# Shaping a nanobody against an N-acetyltransferase

The target is an N-acetyltransferase from Pontibacter, possibly one domain of it, and the binder is a nanobody.

Target sequence: MEFLIRLATPQDMPWINAQYRTVQFQESELHHEIILLATNGGQPAGMGRLVKVSDEVLELGGMFVCEPYRGSGLARKLVKALLEKAGPKTIYCLPFAHLRAFYESCGFEPVADHASVPGKVLEKWTWCNQTYPDKTLLLTQQT

Starting binder sequence: EVQLVESGGGLVQAGGSLRLSCVASGIISDWEPIAWYRQPPGNERDWVATIFDKMTEYADSVKGRFTVSRDNAKNTLYLQMNSLEPEDTATYYCWDYDNMIWGQGTLVTVSS

Every structure and every outcome described here is computed; none has been measured in the laboratory.

## CDR1 and CDR2 against strands and helix

The first design makes the edit P33T in the binder's CDR1, counting residues straight along the chain, and is predicted to weaken binding greatly. The starting binder serves as the template, meaning the best design so far, and its P33 packs against the target's I34. With T33 the model offers no placement to trust, so the new contacts are unknown. Threonine lacks proline's rigid ring, which may be what suits this spot. The template stays as it is.

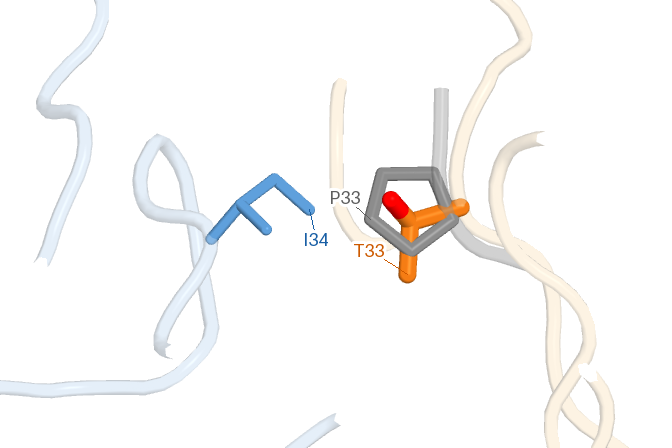
P33T beside the target's I34, with the variant laid onto the template's pose; the old side chain is gray, the new one orange and the target blue. Here and below, any dashes link polar atoms that lie close in one sampled model; only those that persist from model to model count as bonds in the text.

The next design carries D53E in CDR2 and is expected to be a far weaker binder. In the template, the binder's D53 forms a salt bridge with the target's K85. Glutamate keeps the negative charge but is longer, and the model cannot settle on a pose for it. The extra length may be what this position does not tolerate. The edit is dropped.

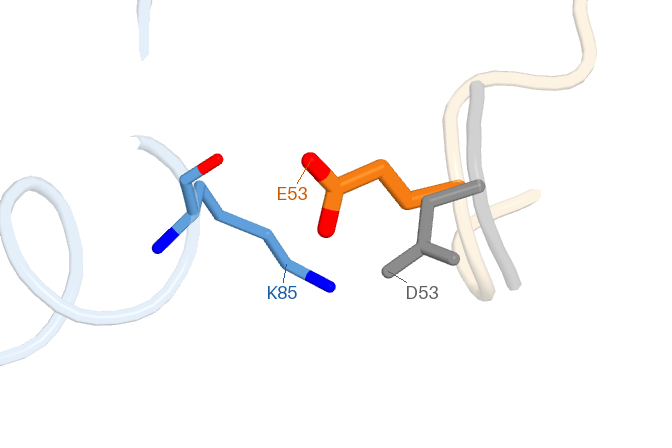
D53E near the target's K85, drawn on the template's pose.

P33L returns to CDR1, and it too is predicted to be very harmful. Here the proline that packs on the target's I34 gives way to another hydrophobic side chain, yet again no reliable pose emerges. Greasiness alone therefore does not seem to replace proline; its compact, rigid shape may matter more. The template is unchanged.

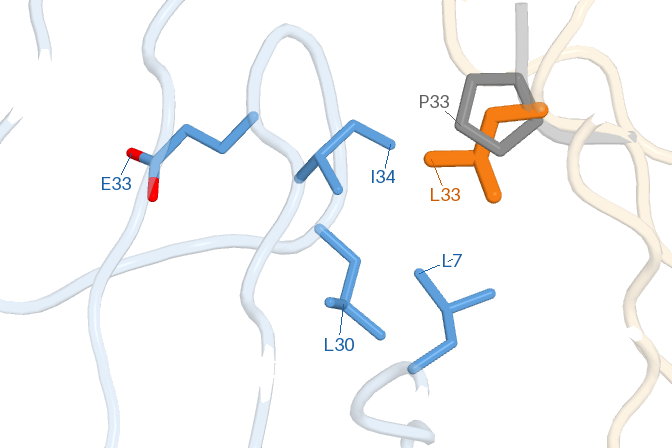
P33L among the target's L7, L30, E33 and I34, drawn on the template's pose.

With M55R in CDR2, the design falls far behind in the prediction. The binder's M55 sits against R6, L7, L36 and K85 of the target, a mostly greasy pocket edged by positive charge. Arginine brings a positive charge of its own, and repulsion from R6 and K85 is a likely reason for the loss. The model gives no dependable view of R55, and the edit is not kept.

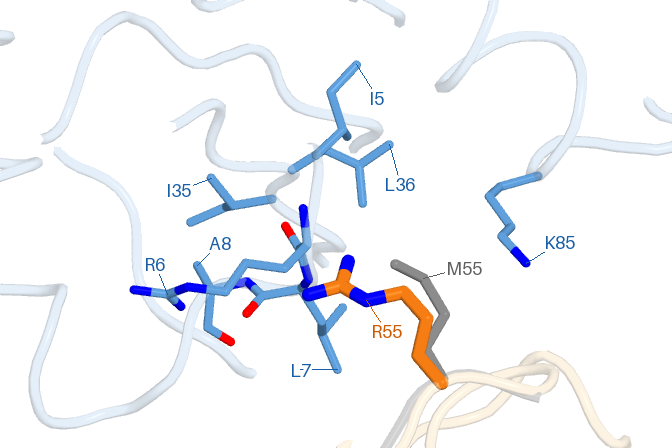
M55R with the surrounding target residues, including R6, L7, L36 and K85, drawn on the template's pose.

T50I, also in CDR2, is predicted to strengthen binding. T50 makes only slight contact with the target's L7, whereas I50 packs firmly against it. Swapping a partly polar side chain for a greasy one beside a leucine plausibly accounts for the gain. It comes even though the backbone hydrogen bond from the binder's D98 to the target's H32 disappears from the model. I50 joins the template.

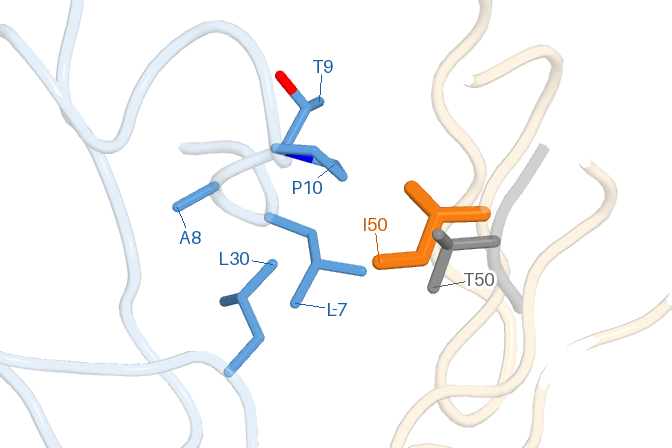
T50I facing the target's L7, with A8, T9, P10 and L30 nearby.

## The CDR3 loop and the K85 contact

N99R, in CDR3, is predicted to diminish binding. Neither N99 nor R99 holds a steady contact with the target, and the backbone hydrogen bond from the binder's D98 to H32 even returns. The contacts do not explain this result. The template keeps N99.

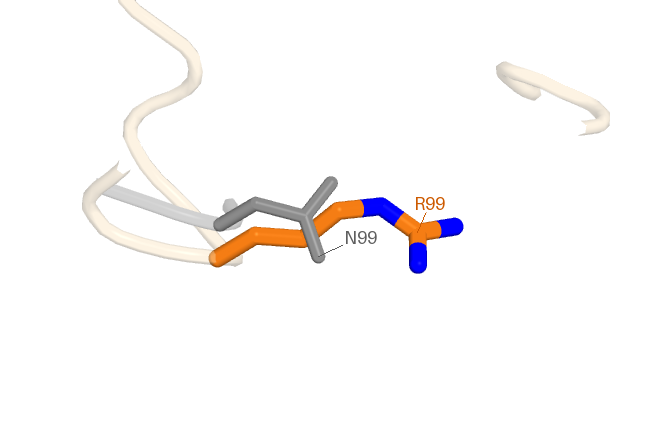
N99R in the binder's CDR3, where no target residue lies close enough to be drawn.

A little earlier in the same loop, Y97E is expected to make a much weaker binder. Both Y97 and E97 pack against the target's L30, so the contact survives in name while its character changes. A charged side chain is a poor match for leucine, and the large aromatic ring is gone, which may explain the drop. Y97 remains in the template.

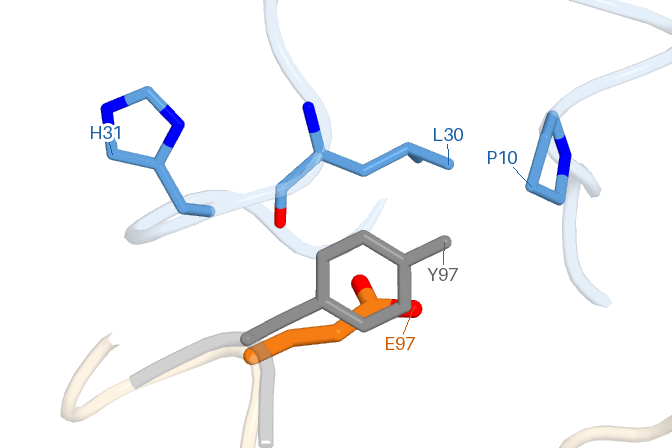
Y97E against the target's L30, with P10 and H31 nearby.

D53E is tried again, now on the template that carries I50, and once more it is predicted to be strongly harmful. The aspartate's salt bridge with the target's K85 is again exchanged for a glutamate that the model cannot place with confidence. The improved neighbor at position 50 does not rescue it, in keeping with the idea that the longer acid fits badly. D53 stays.

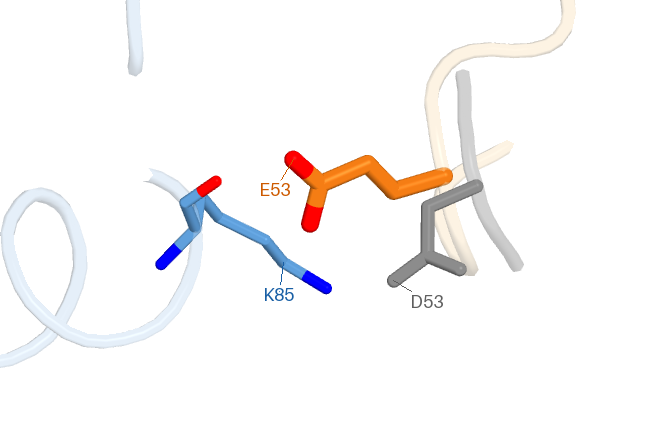
D53E near the target's K85, drawn on the pose of the template with I50.

D98G, in CDR3, comes out ahead in the prediction. This is surprising on contacts alone: D98 has a hydrogen bond to the target's H32 and a salt bridge with K52, while G98 only grazes H31 and H32. Nothing in the listed contacts accounts for the gain, but it suggests that those two polar contacts are not essential. G98 is carried forward.

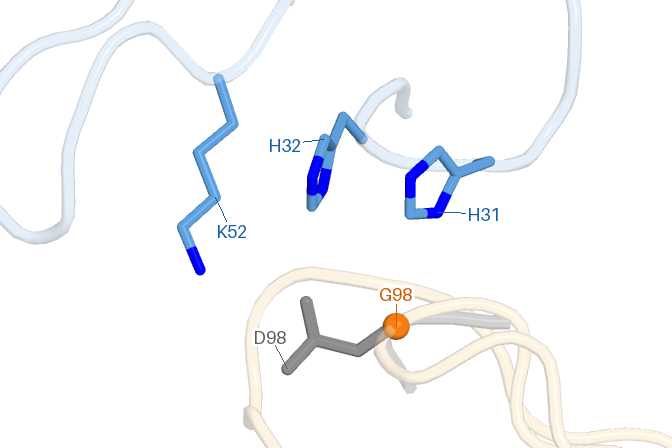
D98G beside the target's H31, H32 and K52.

Back in CDR2, F52Y is predicted to be very harmful. The binder's F52 packs on the target's L7, I34 and K85. Tyrosine is nearly the same shape with one added hydroxyl, yet the model finds no convincing pose for it. A polar group may be unwelcome in this largely greasy setting. The template keeps phenylalanine.

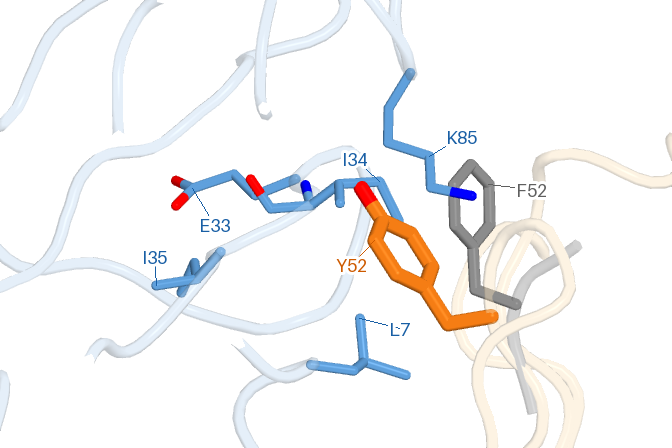
F52Y among the target's L7, E33, I34, I35 and K85, drawn on the template's pose.

## CDR3 beside E29, L30 and H31

M100R, near the end of CDR3, is predicted to boost binding. M100 packs on the target's H31; R100 keeps that packing and adds a salt bridge with E29. A polar side chain may simply suit this spot better than a greasy one, and the contacts alone cannot show how much the new charge pair contributes. R100 enters the template.

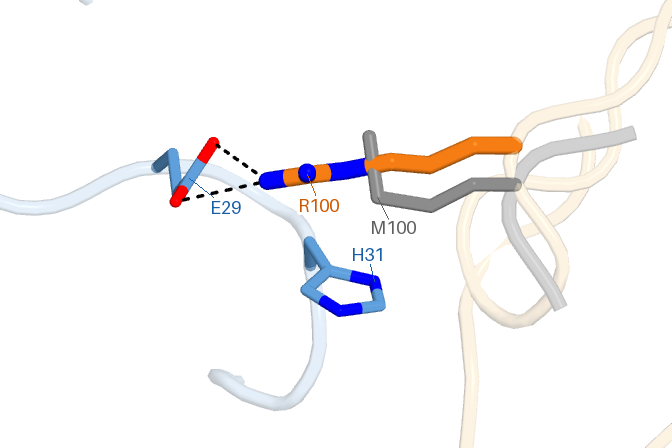
M100R reaching toward the target's E29 and H31.

Y97F is predicted to be harmless, with binding about the same as the template's. Both side chains pack on the target's L30, and the binder's backbone at this position keeps its hydrogen bond to H31. Since only the hydroxyl is lost, that group appears dispensable here, while the aromatic ring remains. With no clear gain, the template keeps Y97.

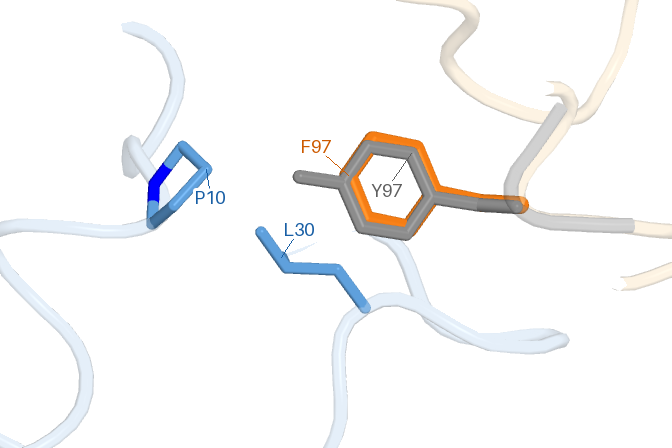
Y97F against the target's L30, with P10 nearby.

R100Q likewise leaves predicted binding essentially level. Q100 still packs on the target's H31 but gives up the salt bridge with E29. The charge pair therefore looks less decisive than it might seem, and an uncharged polar side chain appears to serve about as well. The template retains R100.

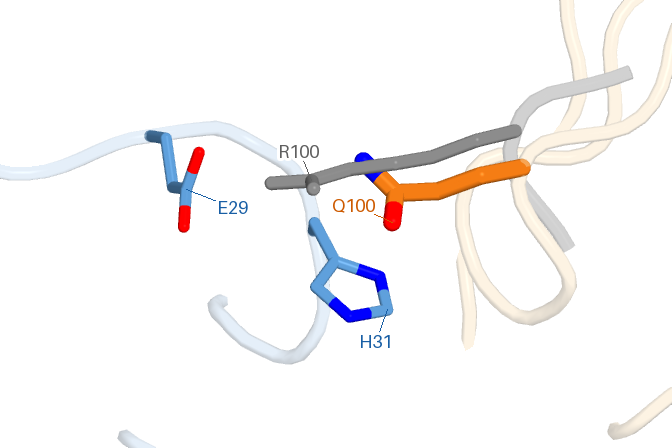
R100Q beside the target's E29 and H31.

Y97M is expected to be a far weaker binder. The listed contacts do not change at all: packing on the target's L30 and the backbone hydrogen bond to H31 both persist. What goes is the aromatic ring, and methionine's flexible chain may be a poor substitute for it. The edit is set aside.

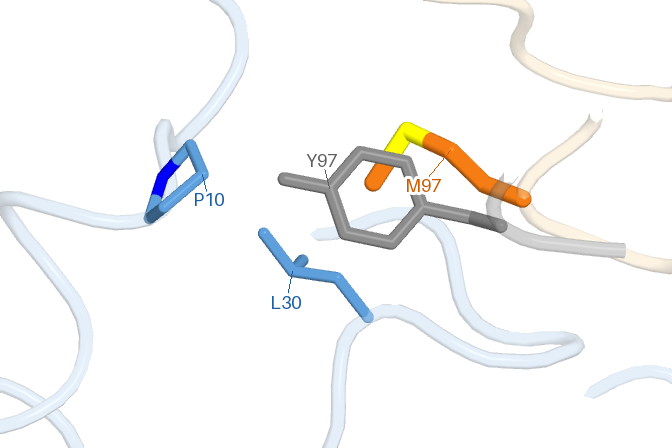
Y97M against the target's L30, with P10 nearby.

## Around the histidines and K85

E32L, in CDR1, makes little difference to predicted binding. E32 packs on the target's H32 and hydrogen-bonds to both its side chain and its backbone. L32 gives up those bonds and packs more widely, on H31, H32, E33 and K52, while the binder's Y97 also gains packing on H31. Polar contacts lost and packing gained may roughly cancel. The template keeps E32.

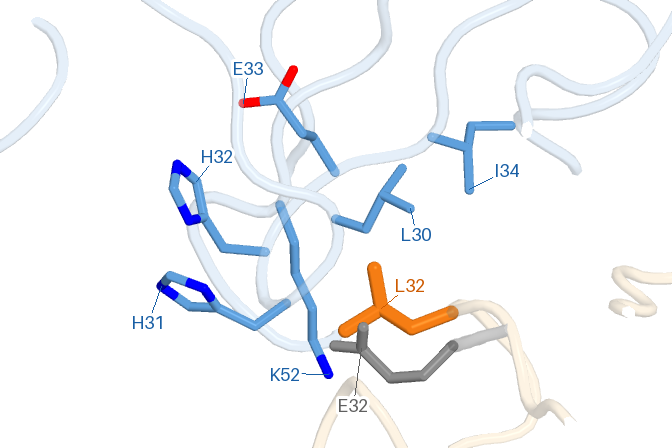
E32L near the target's L30, H31, H32, E33, I34 and K52.

Y97H comes out behind in the prediction. H97 still packs on the target's L30, keeps the backbone hydrogen bond to H31, and adds a side-chain hydrogen bond to the backbone of L30. The extra bond does not make up the difference, perhaps because histidine's ring is smaller and more polar than tyrosine's. Y97 holds its place.

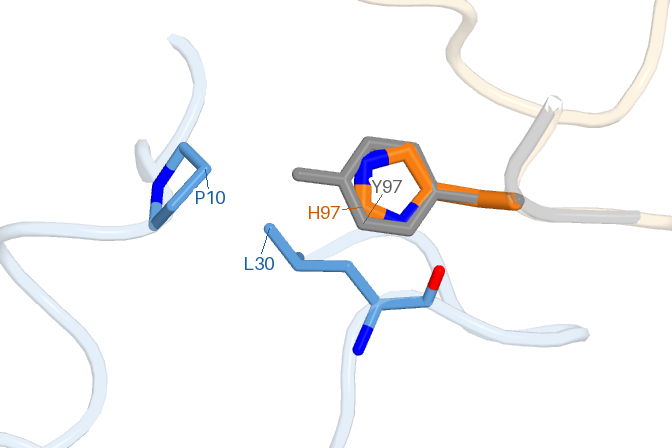
Y97H against the target's L30, with P10 nearby.

Y97D is predicted to weaken binding greatly, despite a busy set of new contacts. D97 packs on H31 and hydrogen-bonds through its side chain to H31 and to the backbone of H32, and its own backbone bond to H31 remains. Elsewhere, the binder's W31 packs on E33 and R100 hydrogen-bonds to H31, while E32 loses its bond to the backbone of H32. Packing on L30 is gone, and a small charged side chain may be unable to stand in for the aromatic ring. The template is unchanged.

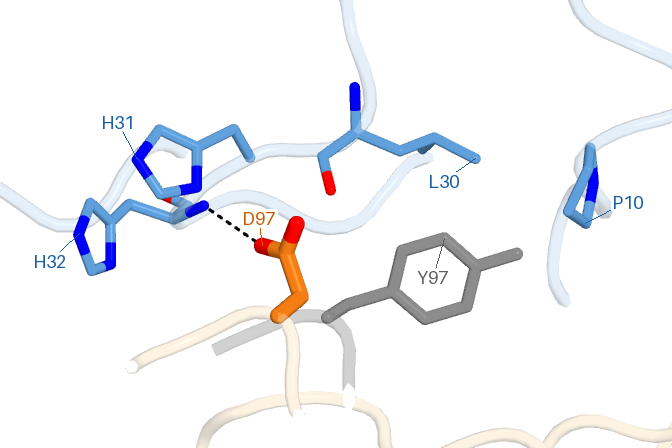
Y97D near the target's P10, L30, H31 and H32.

D53W, in CDR2, is also predicted to be very harmful. W53 packs on the target's K85 but cannot keep the salt bridge that D53 makes there, and a new hydrogen bond from the binder's R100 to H31 does not compensate. Losing the negative charge and adding bulk are both plausible causes. D53 stays in the template.

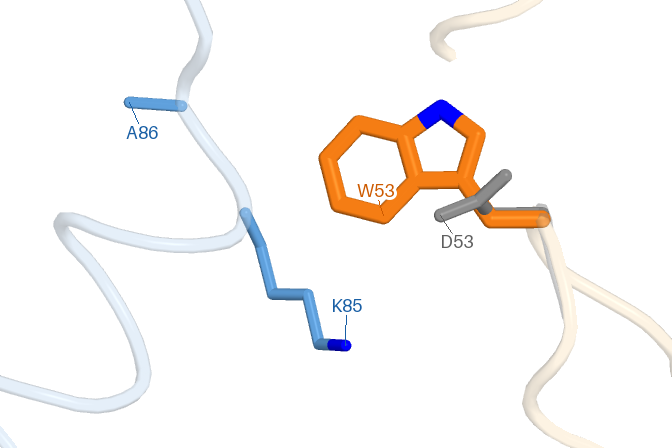
D53W beside the target's K85 and A86.

## The resulting design

The best design overall combines T50I, D98G and M100R, and it is predicted to bind much more strongly than the starting binder.

Final binder sequence: EVQLVESGGGLVQAGGSLRLSCVASGIISDWEPIAWYRQPPGNERDWVAIIFDKMTEYADSVKGRFTVSRDNAKNTLYLQMNSLEPEDTATYYCWDYGNRIWGQGTLVTVSS

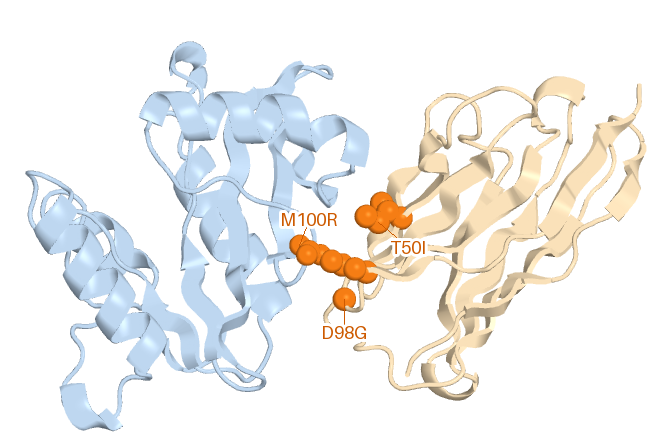
The whole final complex, with the target pale blue, the binder pale orange and the side chains that differ from the start shown as orange spheres.

## What this target wants from a binder

The predictions favor a greasy core in CDR2. Position 50 does better with isoleucine than threonine beside the target's L7. Position 52 favors phenylalanine over tyrosine, and position 55 favors methionine over arginine, which would bring positive charge close to R6 and K85.

Next to that core, position 53 favors a short acid facing K85. The longer glutamate fails on both templates tried, and bulky, uncharged tryptophan fails too. In CDR1, position 33 favors proline against I34, with neither threonine nor leucine able to replace it. Position 32 is more forgiving, accepting glutamate or leucine.

In CDR3, position 97 favors a large aromatic side chain against L30. Tyrosine and phenylalanine are about equal, histidine is weaker, and methionine, glutamate and aspartate are much weaker. Position 98 favors glycine over aspartate, for reasons the contacts leave open. Position 100 favors a polar side chain, arginine or glutamine, over methionine, and the salt bridge with E29 seems optional. Arginine at position 99 is best avoided, though the cause is unclear.

The binder's W31, W47 and E57 also touch the target in the final model, but no edit tests them, so their importance remains open. The broader lesson is that a longer list of contacts does not guarantee a better prediction: size, charge and aromatic character at each position often matter more.